Mutating a minibinder against an AsnC family regulator

The target is an AsnC family transcriptional regulator from Jannaschia helgolandensis, or possibly one domain of it: MDHNIDETDRRILRQLQTDTTPSLDALAERVSLSRNACWRRIRRLEEAGVIRERVAHLDAARLGLGLSVLILIRVGAHDPSWLAKFQTVVAAMPEIQGAHRMTGDLDYVLRVRVRDVADYDRFYKALISRVQMADISASFVMEDIKDTTALPI

The starting binder has 89 residues: NLPEEVGKELIEEVIEKLENDPLTTVEAIQLVIDLWRTLKALGSELAAKVKFRVRSIFDPNGDPDSPDSYILVEFVGDDDEERTFRLPQ

The site combines a target helix bearing Val117, Tyr120, Tyr124 and Ile128, a strand from Ala134 to Phe140, and the loop residues Met142 and Glu143. The binder's first strand pairs with that target strand, while its second helix lies against Val117, Phe140 and Met142. All structures and binding effects here are model predictions, and experiments might show otherwise.

Each variant is made from the baseline, the best design so far, and compared with it. Mutations are always in the binder. Residues numbered above 100 are the target's, and the rest are the binder's unless stated.

Ile33, in the binder's second helix, rests against Met142. What does I33M do? Predicted binding is about the same, and the baseline stays. Methionine contacts the target's Leu67 instead, so one hydrophobic contact seems to replace another.

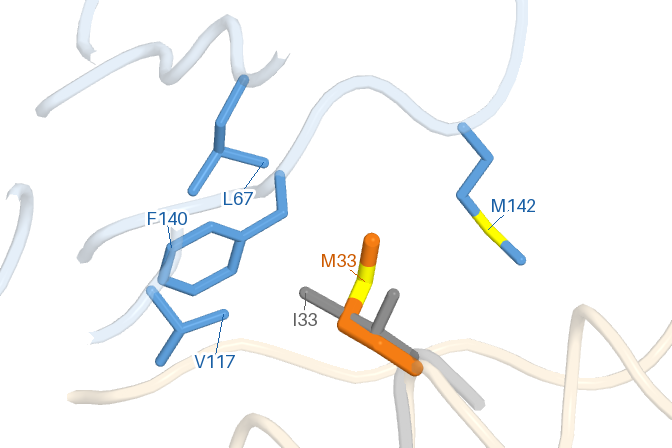
I33M near the target's Leu67, Phe140 and Met142, with the old side chain gray, the new one orange and target residues blue. Each close-up shows one of several predicted models, with close polar atoms joined by dashes; a bond that most other predictions lack is treated as absent in the text.

Arg53, on the first strand, lies against Ser137. How does R53N compare? It is an equally good predicted binder, or nearly so, and is not kept. Asparagine hydrogen bonds to Ser139, apparently a fair exchange on this polar stretch.

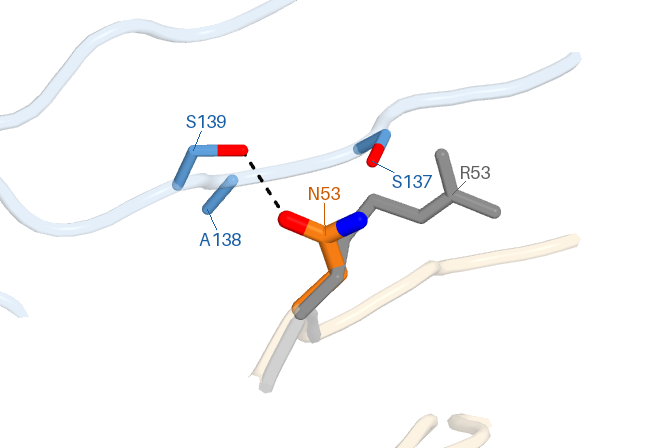
R53N beside target Ser137, Ala138 and Ser139.

Next along the strand, Val54 touches Phe140 and pairs its backbone with Ala138. What happens with V54K? The variant is a better predicted binder and becomes the baseline. Lys54 keeps the pairing, lies against Tyr120 and Tyr124, and hydrogen bonds to Tyr120, while Phe58 gains a backbone bond to Ala134. Lysine probably suits the tyrosines because its long carbon chain can cover a ring and its tip can reach a hydroxyl.

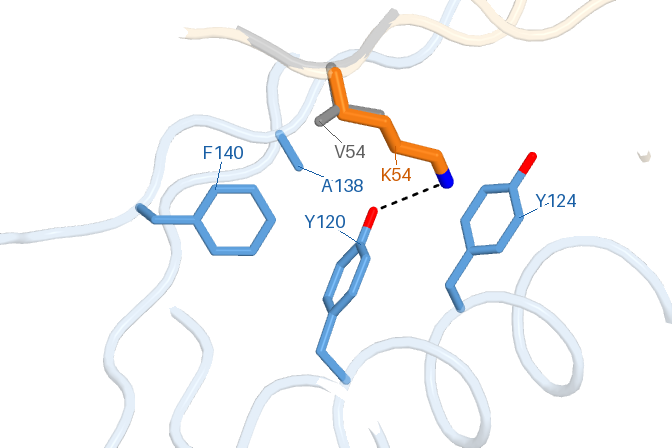
V54K with target Tyr120, Tyr124, Ala138 and Phe140.

Lys40 in the second helix forms a salt bridge with Glu143, Arg55 forms one with Asp135, and both Arg53 and Arg55 touch Ser137. What follows from K40R/R53G/R55Y? The result is a poorer predicted binder, which is set aside. Arg40 preserves its bridge, but Tyr55 retains only the Ser137 contact and Gly53 just grazes Ala138. The Lys54 bond to Tyr120 also goes. Lost charge pairing and a glycine-loosened strand are both plausible causes.

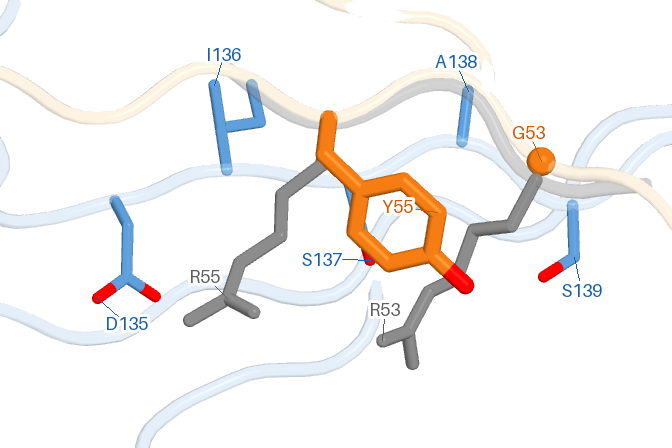
R55Y and R53G along target residues Asp135 to Ser139.

Asn1 makes no lasting target contact, Lys54 bonds to Tyr120, and Ser56 bonds to Tyr124 while pairing its backbone with Ile136. How does N1G/K54V/S56A fare? It is a poorer predicted binder, so the baseline holds. The backbone pairing survives, but neither valine nor alanine can hydrogen bond to a tyrosine through its side chain, which likely explains the drop.

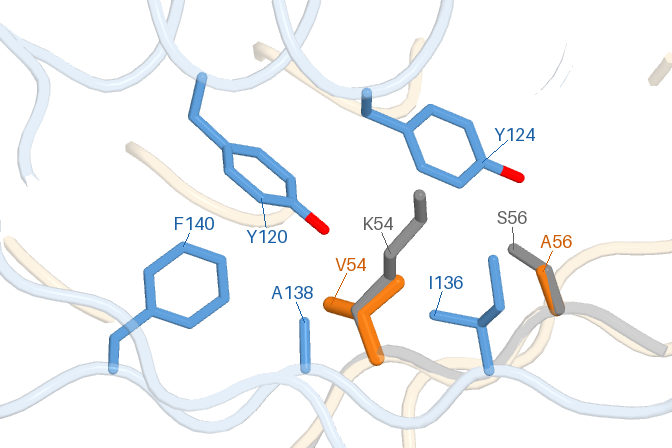
K54V and S56A near target Tyr120, Tyr124, Ile136 and Ala138.

Ile71, on the second strand, only brushes Tyr124. What is the effect of I71Q? This gives a better predicted binder and is carried forward. Gln71 settles against Tyr124, perhaps because a longer, polar side chain reaches the ring more easily and tolerates the neighboring hydroxyl.

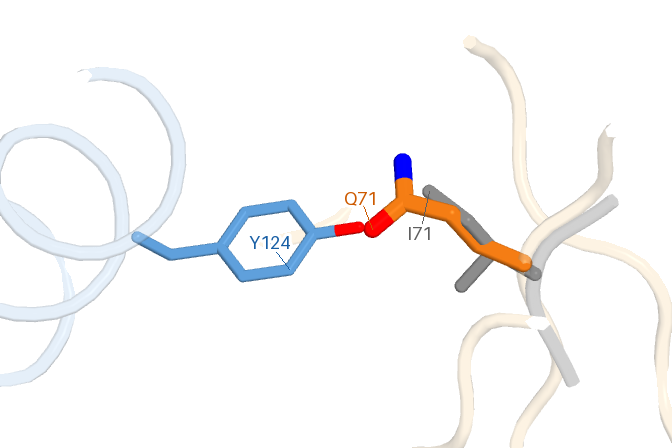
I71Q beside target Tyr124.

Arg55 pairs with Asp135, though it also sits near the target's Arg74. Pro64, in a loop, touches Ile128, and Gln71 touches Tyr124. Where does R55E/P64E/Q71V leave the design? It is a far poorer predicted binder and is dropped. Glu55 bonds to Ser137 but puts negative charge beside Asp135, and neither Glu64 nor Val71 holds onto the target. Repulsion and lost packing probably add up, though their shares are unknown.

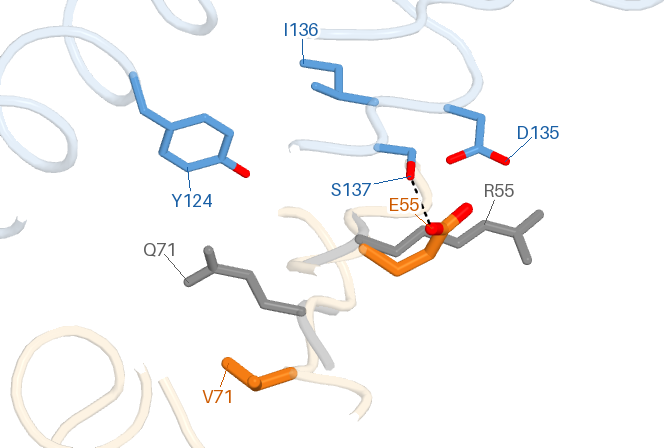
R55E and Q71V with target Tyr124, Asp135 and Ser137.

Gln30 in the second helix skims Val117, Phe52 on the first strand rests on Phe140, and Lys54 engages Tyr120 and Tyr124. What comes of Q30Y/F52N/K54R? A far poorer predicted binder results, and it is discarded. The complex cannot be modelled reliably, so there are no new contacts to interpret. Losing aromatic contact with Phe140 is one possibility, but any of the mutations could be responsible.

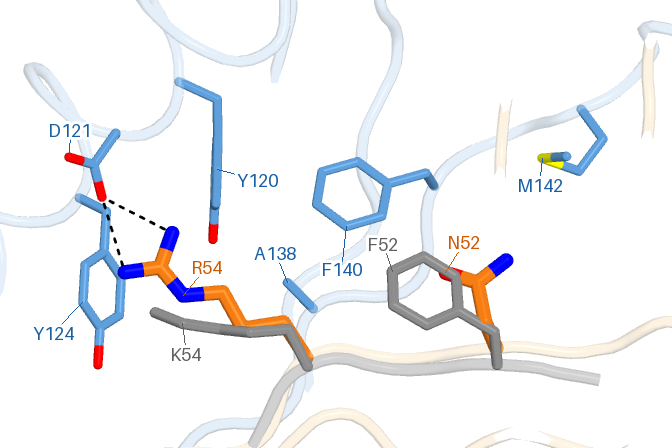
K54R and F52N near target Tyr120, Tyr124 and Phe140.

Trp36 in the second helix lies over Met142 and Glu143, whereas Val32 in that helix and Val73 on the second strand stay clear of the target. How does V32A/W36S/V73L perform? It is a better predicted binder and takes over as the baseline. Ser36 hardly reaches Met142, and Ala32 and Leu73 remain off the interface, so the contacts do not explain the gain. The binder's own packing may have changed, but no mutation can be credited alone.

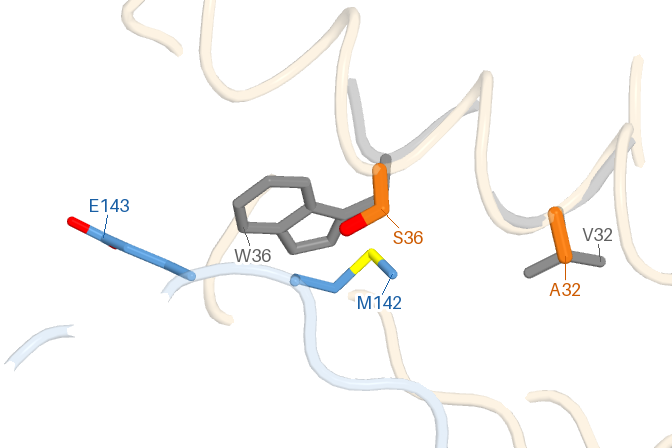
W36S and V32A with target Met142 and Glu143.

Arg37 in the second helix grazes the target's Gly66, Lys40 pairs with Glu143, and the loop residue Asn61 has a backbone hydrogen bond with Gln132. What does R37F/K40D/N61I bring? This one is a poorer predicted binder and is not adopted. Phe37 gains contact with Met142, but Asp40 loses the salt bridge and Ile61 scarcely meets Gln132. Ile29 and Lys54 also lose their contact and bond, respectively, with Tyr120. The added hydrophobic contact seems too little to offset these losses.

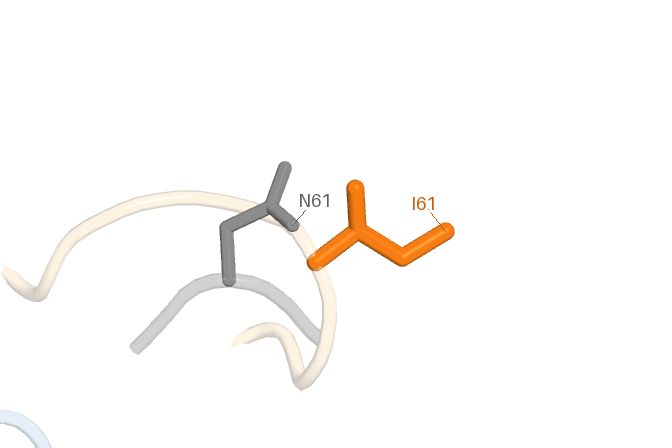
N61I, with no target residue near enough to be drawn.

Val26, in the second helix, sits against Val117, Ala118 and Asp121. Does V26I make a difference? Predicted binding hardly moves, and valine stays. Isoleucine meets the same residues, suggesting room for an extra carbon but no reward for it.

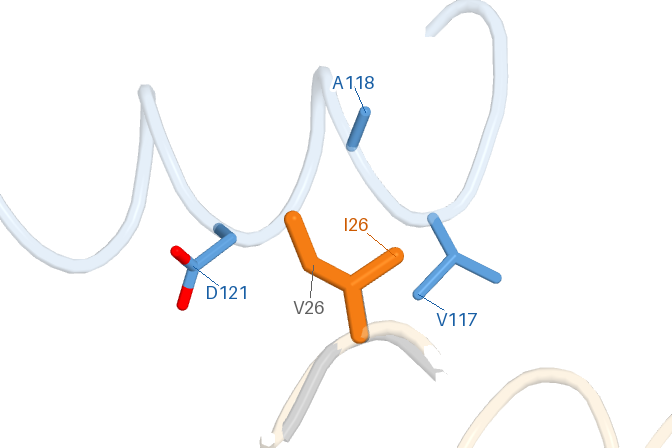
V26I against target Val117, Ala118 and Asp121.

In the current baseline, Lys54 lies against Tyr120 and hydrogen bonds to it. What does K54V do alone? It makes a poorer predicted binder, so lysine remains. Valine keeps the Ala138 pairing and touches Phe140, but both it and Ile29 lose Tyr120. This supports the idea that engaging Tyr120 is what makes lysine useful.

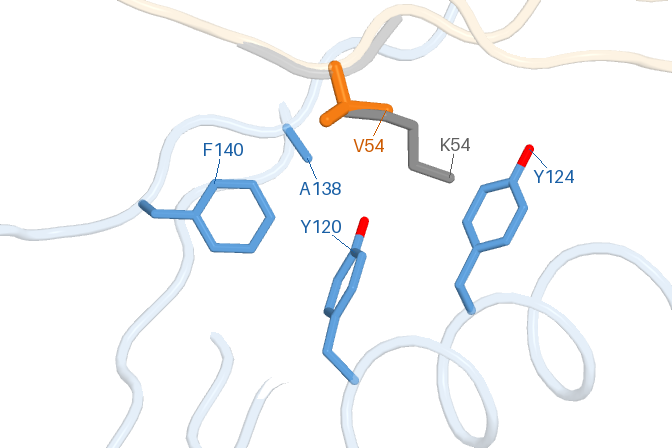
K54V among target Tyr120, Tyr124, Ala138 and Phe140.

Ser56 bonds to Tyr124 and to the backbone of Ile136. How does the strand respond to S56P? The variant is a far poorer predicted binder and is rejected. Proline touches both residues but bonds to neither. Arg55 loses its salt bridge, and Phe58 loses Ile128 and its backbone bond to Ala134, although Phe52 gains Met142. With no backbone NH and a rigid ring, proline probably disrupts the pairing along the strand.

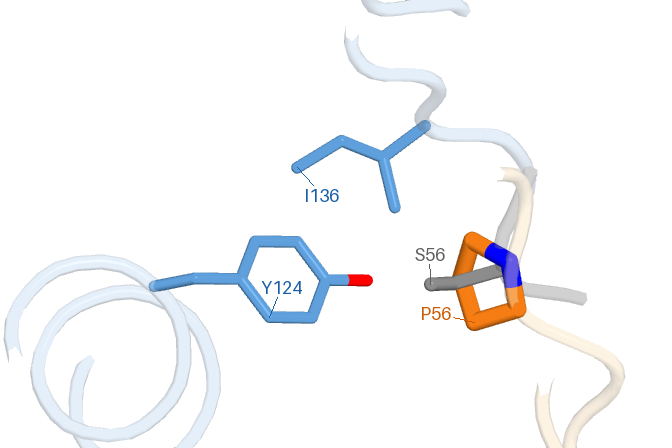
S56P beside target Tyr124 and Ile136.

Glu12, in the first helix, is away from the interface, while Lys54 and Ser56 bond to Tyr120 and Tyr124. What about E12A/K54V/S56M? The baseline stays, as this is a poorer predicted binder. Both tyrosine bonds disappear. Met56 keeps its backbone pairing and reaches Ile128, while Phe58 loses Ile128 and its bond to Ala134, perhaps through crowding. K54V is unfavorable by itself, so methionine's own cost is uncertain.

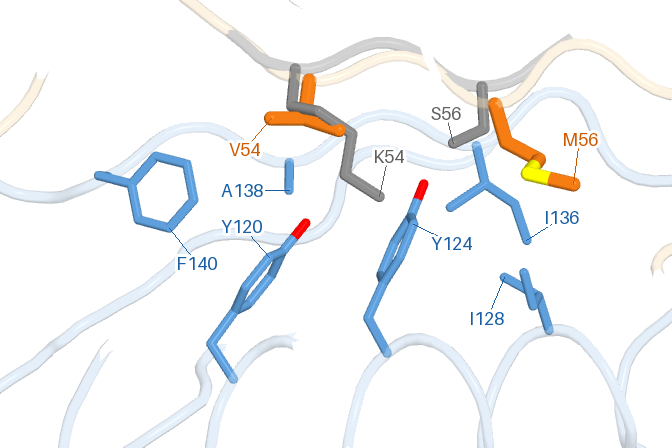
K54V and S56M with target Tyr120, Tyr124, Ile128 and Ile136.

Phe58, on the first strand, nestles among Ile128, Ala134 and Ile136, while Ser56 and Gln71 both meet Tyr124. How does S56V/F58A/Q71L compare? It is a far poorer predicted binder and goes no further. Val56 keeps its backbone pairing but cannot bond to Tyr124, Ala58 loses hold of the target, and Leu71 only brushes Tyr124. Pro64 also leaves Ile128. Uncovering this hydrophobic patch likely contributes, though the mutations are not tested separately.

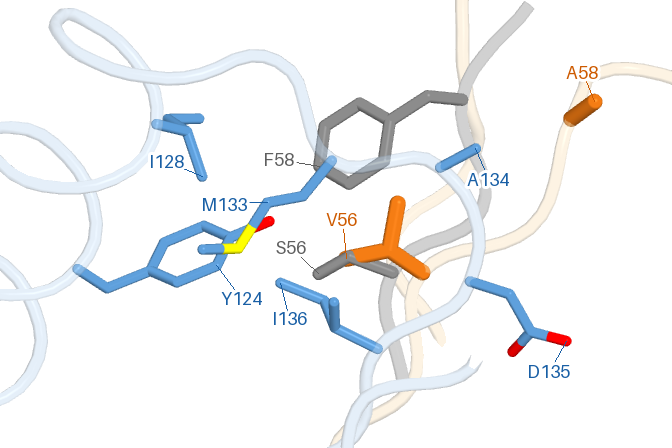
S56V and F58A near target Tyr124, Ile128, Ala134 and Ile136.

Gln30 now rests against Val117. What changes with Q30N? The variant is about as good a predicted binder, and glutamine stays. The shorter amide still reaches Val117, which may be enough here, even though Ile29 loses contact with Tyr120.

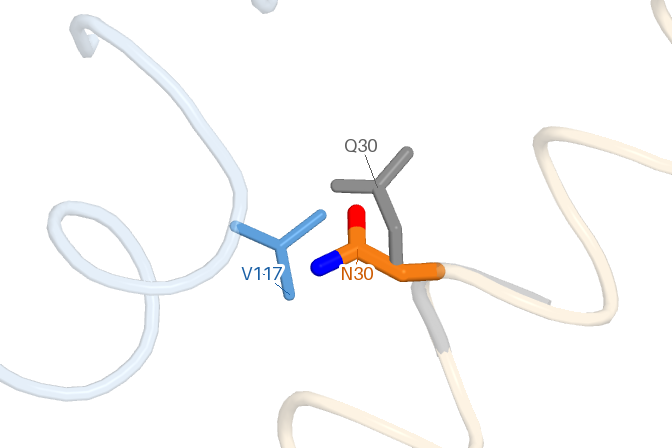
Q30N beside target Val117.

The best design carries V32A/W36S/V54K/I71Q/V73L and is a far better predicted binder than the start, with a confidently modelled interface. Its sequence is: NLPEEVGKELIEEVIEKLENDPLTTVEAIQLAIDLSRTLKALGSELAAKVKFRKRSIFDPNGDPDSPDSYQLLEFVGDDDEERTFRLPQ

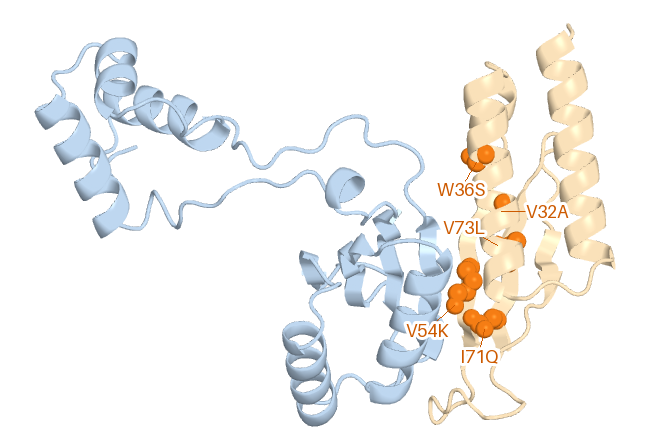
The whole final complex, with the target pale blue, the binder pale orange and side chains that differ from the start as orange spheres.

The predictions favor a binder strand that pairs with the target's Ala138, Ile136 and Ala134 through positions 54, 56 and 58. Around the tyrosines they favor side chains with polar ends: lysine at 54 for Tyr120, and glutamine at 71 for Tyr124. Serine at 56 also bonds to Tyr124, and every variant replacing it is a poorer predicted binder, though only proline is tested alone.

The favored design covers hydrophobic surface with Val26, Ile29 and Ile33 over the Val117, Phe140 and Met142 region, Phe52 on Phe140, and Phe58 and Pro64 on Ile128. It places positive charges at 40 and 55, opposite Glu143 and Asp135. Support for the phenylalanines, Pro64 and these charges comes from combined mutations, so it is less certain. Positions 26, 30, 33 and 53 tolerate the single substitutions tried, and tryptophan at 36 is dispensable in the combination tested.

The predictions argue most directly against proline at 56 and valine at 54. More tentatively, they disfavor acidic residues at 40 and 55, glycine in the pairing strand, and giving up the aromatic rings at 52 and 58.